# Substitutions in a minibinder against the iliA DH domain

The target is the PKS/mFAS DH domain of the hybrid PKS-NRPS synthetase iliA from *Neonectria* sp.

Target sequence: HELLGRRTPDDNDHELRWRNVLKLSEMPWVRGHEVLDEVLLPGAAYVSIAVEAGKHLATSTGKSVRLIDVENVDILRPVVVPDNQEGVETLFTAHILSSSPSEGVLRARFSYYICNDQSSGSMVHTCSGDLVVHLGADSESGDLLPPRDAVPPNLVNIDGERVYKMFEGIDLKYSGVFRSIADSKRCLNYATATGVWPEGSLSNDYGVHPAMLDVAFQTLFIARAHPASRQITSALLPSHIDRVRVSPSVQILQPEGGGDIKAAFESWVVGQTATSLTGDLNVYDAETGKTFLQVEGLATNMVGEQDAS

Starting binder sequence: DEEEEEALEEYKALIIAVAESDELSEAMKQKNLNDIKKQMVQDLPGYTEEQIQKIIDNLYEEYG

Predicted structure:
Amino acid sequence: HELLGRRTPDDNDHELRWRNVLKLSEMPWVRGHEVLDEVLLPGAAYVSIAVEAGKHLATSTGKSVRLIDVENVDILRPVVVPDNQEGVETLFTAHILSSSPSEGVLRARFSYYICNDQSSGSMVHTCSGDLVVHLGADSESGDLLPPRDAVPPNLVNIDGERVYKMFEGIDLKYSGVFRSIADSKRCLNYATATGVWPEGSLSNDYGVHPAMLDVAFQTLFIARAHPASRQITSALLPSHIDRVRVSPSVQILQPEGGGDIKAAFESWVVGQTATSLTGDLNVYDAETGKTFLQVEGLATNMVGEQDAS
Amino acid sequence: DEEEEEALEEYKALIIAVAESDELSEAMKQKNLNDIKKQMVQDLPGYTEEQIQKIIDNLYEEYG
């Protein structure tokens, strides 16, 4: 897998390990995620990587996946993906906490590491979290996540060009598949949007594509402020997520009959300070209306600051 | 300043959307307007709270 990498021969039934080398030449879509003039691995990528590991864990059981939860995600520092031949060496570990396939649940603790300096041989811990895989077939009702509620009646339209201009003003330079908000609206502390991707522009080798989830995170800024707000003065990056719950049966990356990939987003501001923004988000398949994923407790913080709480 | 006046126009749009709503109860309209006011006080340092309340009251009377 292009992000998770390959299993290593030194792992075991209690701790699975994947190694990779991240190179922009092999993942050109990552170039669209630029922060403070550096290409950074999106915080959404950790959720995508964990989901792929969860799907891998389920393969040995012979059962289908009902839901995947990625919980208590701590994102400890940014990861620069340099435009060079060496790339960034990575290690993903999944420590198996419990495996009860007969009870339909697999639980693991995951960690992600990078090597920035080959001379030291040291790996730097950049992310950790919990992974819960719910096994079994879908219920007869079909939908595993709550349907979308009625939207607030007092929404105003927000011009997408102004949104991305605001991001540029705070050193968040989105391009390519990361610049995909098509139709956005807000009221105080709430936003809706649609994301549109040309057919074939998002790889379907993902359970959750990092660019789609990153666009969901972008809508939290729309829920918080307009471009002239003085409440967001610098880039905010994900630092923690309480839970992402994913329904793999919603095949949002493979629309029936082909064509463009379309997602609908909702976001709610839960809290804010001068240097932080916290909220909840949902992603829906825009064609079917089915709920693809829910994000609870996304915390974002100013680059270079540690959350002192 | 120009950014502050642009922010004010964005807030006016939010106030008008609340005022014009046929679906929000009066209690919910007043709650939304009070929440908007609190954020305007933070975002518009060139305006006093009294000036902001007057802007809200005038727009609510015109569009509500």

All structures and outcomes below are computed predictions, not measurements.

## 1. Glu6 to Gln

Binder Glu6, in helix 1, forms a salt bridge with target Arg162. With Gln in its place, the binder is predicted to match the baseline, meaning the best design so far (here the starting one). Gln6 rests against target Ala228, and binder Asp43 loses its hydrogen bond to target Gln231. The salt bridge appears dispensable, but the substitution is not kept.

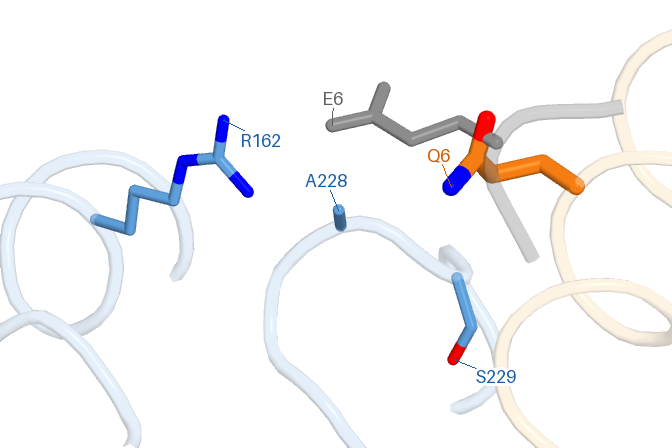
Glu6 to Gln, with the old side chain in gray, the new one in orange, and target Arg162, Ala228 and Ser229 in blue. Here and below, any dashes link polar atoms that lie close in one sampled model; the description keeps to bonds found in a majority of the models.

## 2. Glu10 to Lys and Glu23 to Tyr

Binder Glu10, in helix 1, lies against target His226, and Glu23, in the binder's loop, against target Pro153. Relative to the baseline, the pair sharply lowers predicted affinity. The mutant cannot be placed reliably on the target. Lys10 may be repelled by nearby target arginines, but neither substitution can be blamed separately.

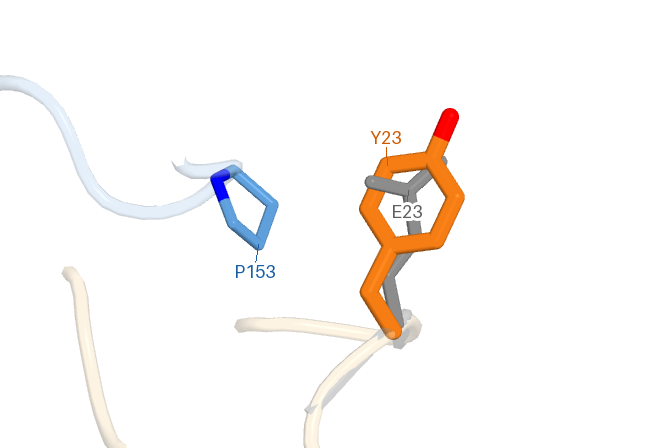
Glu23 to Tyr beside target Pro153, with the mutant superimposed on the baseline pose.

## 3. Glu23 to Gln

Binder Glu23 touches target Pro153. If it is changed to Gln, the binder is expected to bind about as strongly. Gln23 keeps the proline contact, which suggests that this packing needs no negative charge. The baseline is unchanged.

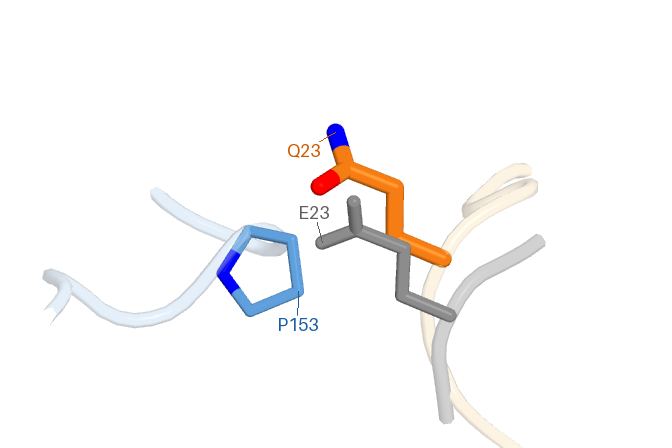
Glu23 to Gln beside target Pro153.

## 4. Ala17 to Leu

Binder Ala17, in helix 1, sits against target Asn154. Introducing Leu is predicted to lower binding. Leu17 finds no lasting contact, and the binder shifts: its Glu10, Val18 and Glu23 lose their packing, while its Glu3 reaches target Arg162 and Lys165 and its Tyr11 meets target Val156. Leucine is probably too bulky for the space a methyl group filled.

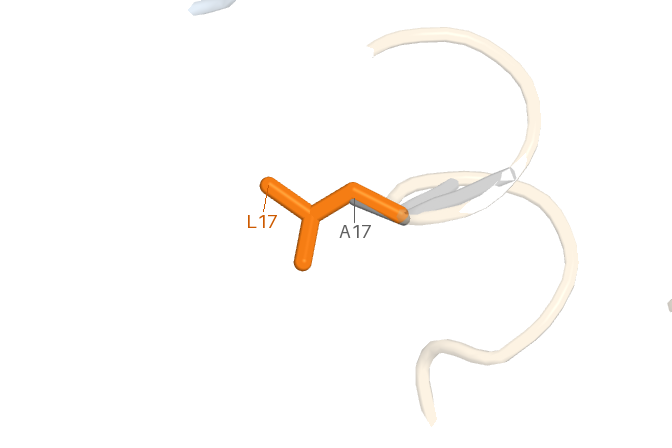
Ala17 to Leu, with the baseline binder superimposed on the mutant's pose.

## 5. Ala17 to Thr

Thr replaces the same alanine, facing target Asn154. This mutant's computed affinity is lower than the baseline's. Thr17 still touches Asn154 and adds a hydrogen bond to its backbone. Binder Asp43 gains one to target Ser229, but binder Ile36 leaves target Leu188. Taken with the leucine result, this suggests a tight fit at position 17, where new hydrogen bonds do not repay extra bulk.

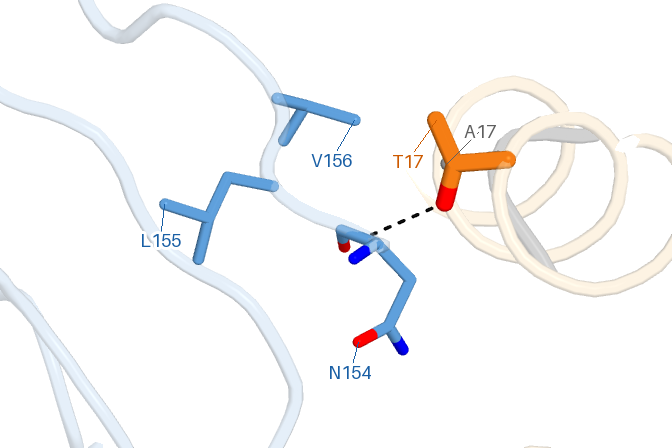
Ala17 to Thr with target Asn154, Leu155 and Val156.

## 6. Leu14 to Lys

Binder Leu14, in helix 1, covers target Val156 and Cys187. With Lys in place, the modelled binder falls far short of the baseline. It adopts a different pose, in which Lys14 hydrogen-bonds to the backbone of target Leu155. The likely cause is the cost of burying a charge against a nonpolar patch.

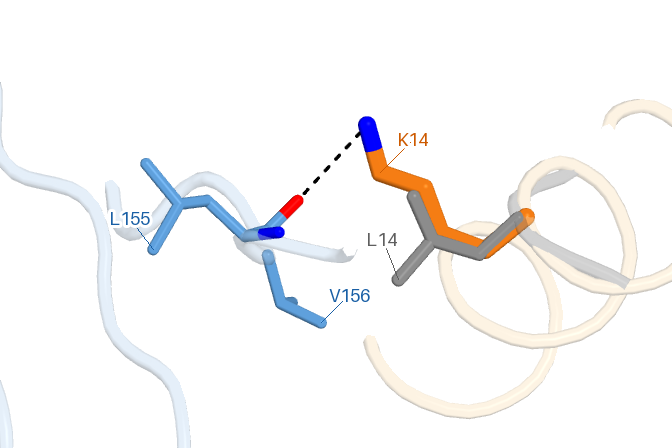
Leu14 to Lys near target Leu155 and Val156, with the baseline binder superimposed on the mutant's pose.

## 7. Asp35 to Ser

Binder Asp35, in helix 2, only grazes target Leu188. Substituting Ser takes predicted affinity far below the baseline. No dependable bound arrangement emerges, and so slight a contact does not explain so large a loss.

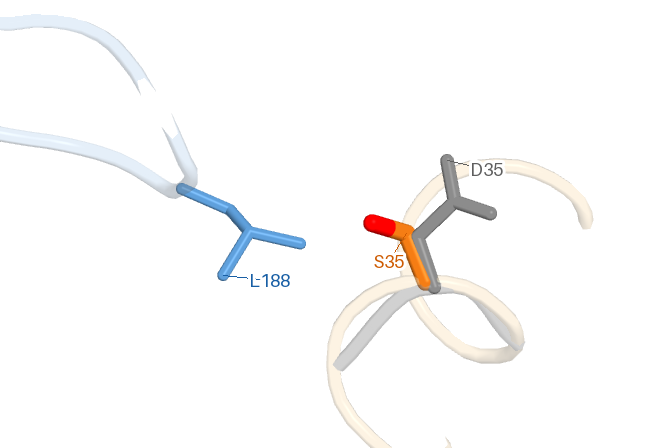
Asp35 to Ser near target Leu188, with the mutant superimposed on the baseline pose.

## 8. Tyr11 to Pro

Binder Tyr11, in helix 1, has no consistent contact with the target. If it becomes Pro, the binder is expected to bind less strongly. Pro11 has no stable contact either. Binder Glu3 loses its salt bridge to target Arg230, although binder Glu9 gains one to target Arg162 and binder Asp43 gains a backbone hydrogen bond with target Gln231. Proline lacks the amide hydrogen a helix relies on, so it may distort helix 1.

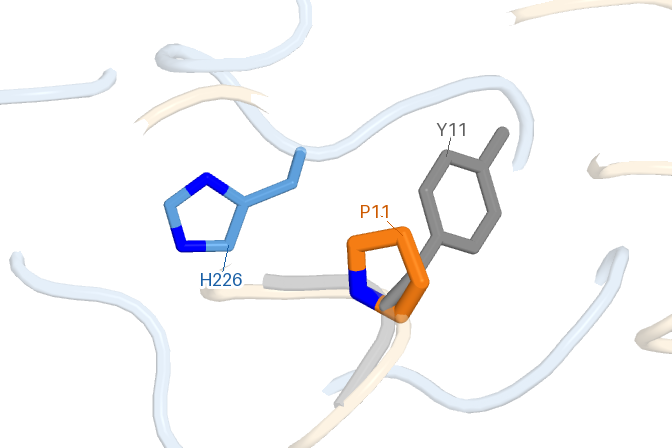
Tyr11 to Pro near target His226.

## 9. Tyr11 to His and Glu23 to Arg

Binder Tyr11 has no firm partner on the target, whereas binder Glu23 meets target Pro153. Introducing His and Arg, respectively, is predicted to lower binding greatly. The mutant's placement is uncertain, so contacts cannot show which substitution is responsible. Because Gln23 is tolerated, removal of that negative charge alone is an unlikely cause.

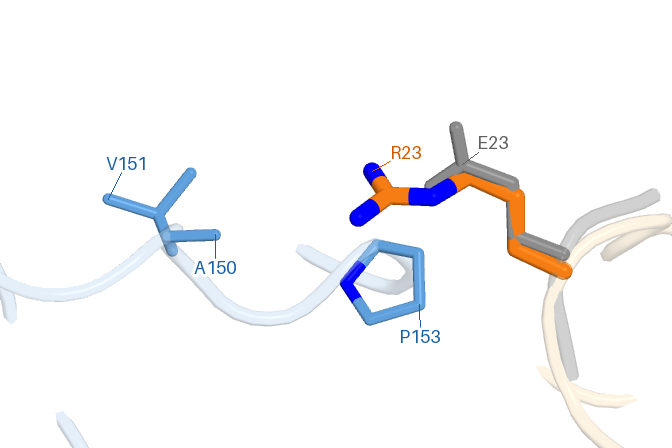
Glu23 to Arg with target Ala150, Val151 and Pro153.

## 10. Leu24 to Gln

Leu24, in the binder's loop, leans on target Pro153 and Asn154. The Gln mutant's computed affinity is far lower than the baseline's. Gln24 retains only the proline contact, and binder Ile36 parts from target Leu188. A nonpolar side chain here probably helps seat the loop and the following helix.

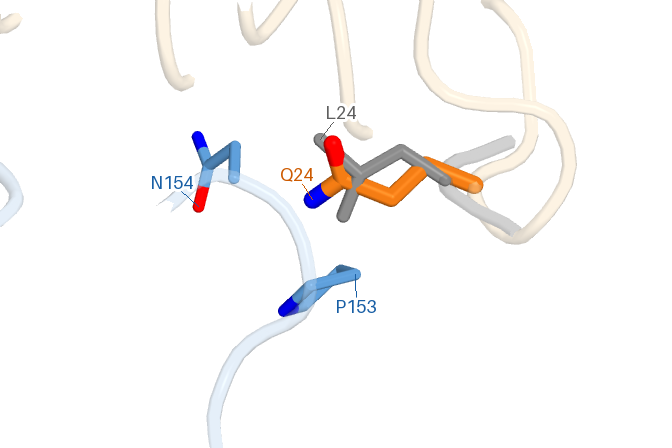
Leu24 to Gln beside target Pro153 and Asn154.

## 11. Ile36 to Glu and Asp43 to Ile

In binder helix 2, Ile36 contacts target Leu188, while Asp43 touches and hydrogen-bonds to target Gln231. With Glu36 and Ile43 in place, the binder is predicted to underperform the baseline by a wide margin. It settles into no reliable pose. One substitution puts a charge against a leucine and the other removes a hydrogen-bond acceptor, so either could contribute. The starting design remains the baseline.

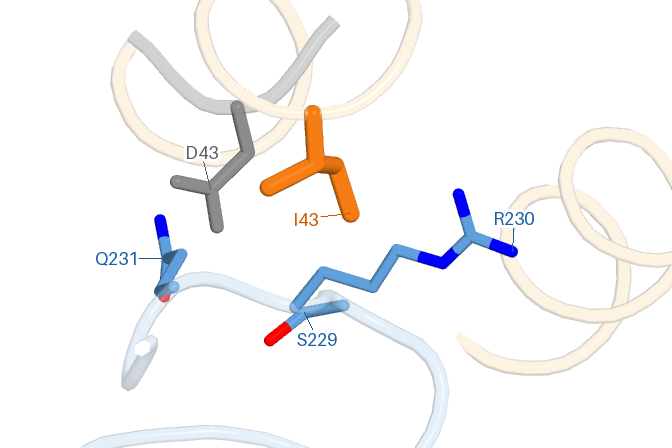
Asp43 to Ile with target Ser229, Arg230 and Gln231.

## 12. Ser21 to Ala

Ser21, in the binder's loop, just brushes target Pro153. Against the baseline, Ala raises predicted affinity. Ala21 fits against both Pro153 and Asn154 of the target, plausibly because it has no hydroxyl that must shed water to approach. This mutant becomes the baseline.

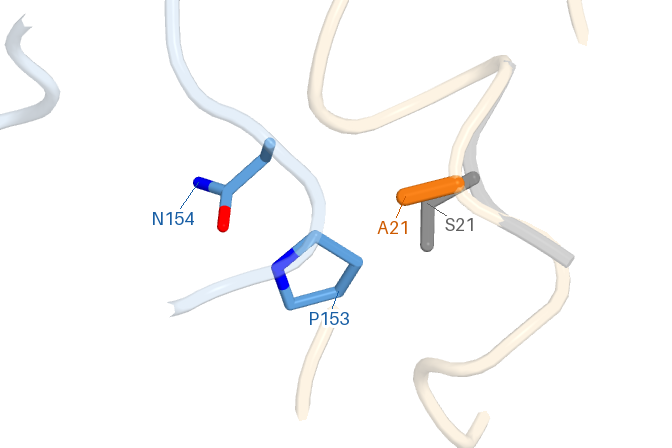
Ser21 to Ala beside target Pro153 and Asn154.

## 13. Gln39 to Glu

Binder Gln39, in helix 2, lies along target Leu188 and hydrogen-bonds to target Arg224 and Gln231. If it is changed to Glu, the binder is expected to bind more strongly. Glu39 keeps the Leu188 and Gln231 contacts and forms a salt bridge with Arg224, while binder Asp43 gains a hydrogen bond to target His226. The benefit likely comes from adding a complementary charge with little change in shape. Glu39 joins Ala21 in the baseline.

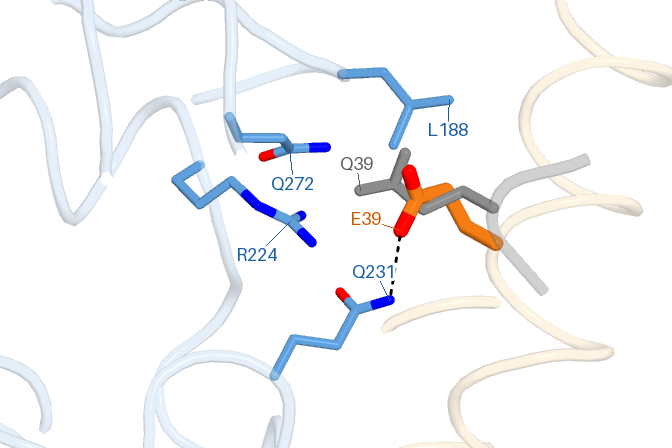
Gln39 to Glu with target Leu188, Arg224, Gln231 and Gln272.

## 14. Glu10 to His and Gln42 to Lys

In this baseline, binder Glu10 touches target His226 and pairs with target Arg162, while Gln42, in binder helix 2, skims target Gln231. Introducing His10 and Lys42 is predicted to raise binding. His10 nestles among target Val156, Arg186 and His226 and hydrogen-bonds to Arg186, whereas Lys42 stays peripheral.

Binder Glu3 switches its salt bridge from target Arg230 to Arg162. The binder's Glu6 and Ala13 gain packing against target His226 and Val156, respectively, and its Tyr11 and Leu24 lose theirs against target His226 and Asn154. The histidine ring looks the likelier contributor, but neither substitution is tested alone. Both are carried forward.

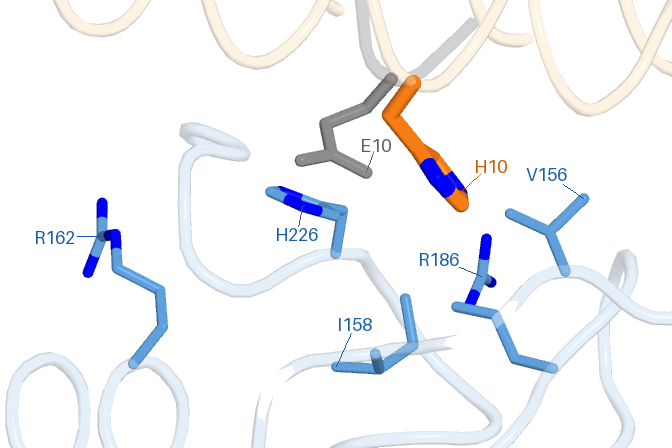
Glu10 to His with target Val156, Ile158, Arg162, Arg186 and His226.

## 15. Glu3 to Gln

Binder Glu3, early in helix 1, now forms a salt bridge with target Arg162. The Gln mutant's computed affinity is similar to the baseline's. Gln3 touches target Ala228 and Arg230 and hydrogen-bonds to the Ala228 backbone, and binder Asp43 gains packing against target Gln231. These contacts may offset the lost salt bridge. The substitution is not kept.

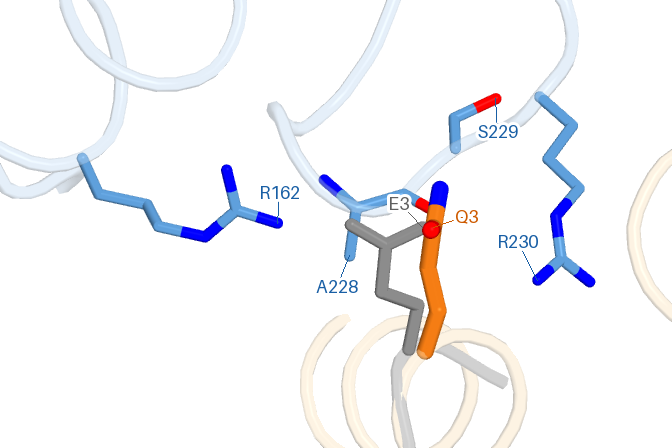
Glu3 to Gln with target Arg162, Ala228, Ser229 and Arg230.

## The best design and what the target favors

Mutant 14 is the best design, with predicted binding far stronger than at the start. It combines Glu10 to His, Ser21 to Ala, Gln39 to Glu and Gln42 to Lys.

Final binder sequence: DEEEEEALEHYKALIIAVAEADELSEAMKQKNLNDIKKEMVKDLPGYTEEQIQKIIDNLYEEYG

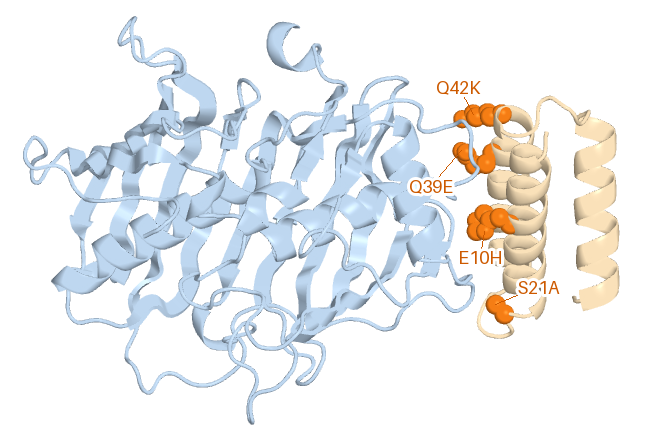
The final complex, with the target in pale blue, the binder in pale orange and the substituted side chains as orange spheres.

The predictions favor a close-fitting, nonpolar binder face: Leu14 on target Val156 and Cys187, Ala17 and Val18 on target Asn154, Ala21 and Leu24 on target Pro153, and Ile36 on target Leu188. Around it, they favor binder Glu39 opposite target Arg224 and, in combination with Lys42, binder His10 beside target Arg186 and His226. Binder Asp43 supplies hydrogen bonds to target Ser229 and Arg230. Binder positions 3, 6 and 23 each accept Gln in place of Glu.

The predictions disfavor extra bulk at binder position 17, Lys at 14, Gln at 24, Pro at 11 and, for unclear reasons, Ser at 35. They also disfavor the pairs Lys10 with Tyr23, His11 with Arg23, and Glu36 with Ile43.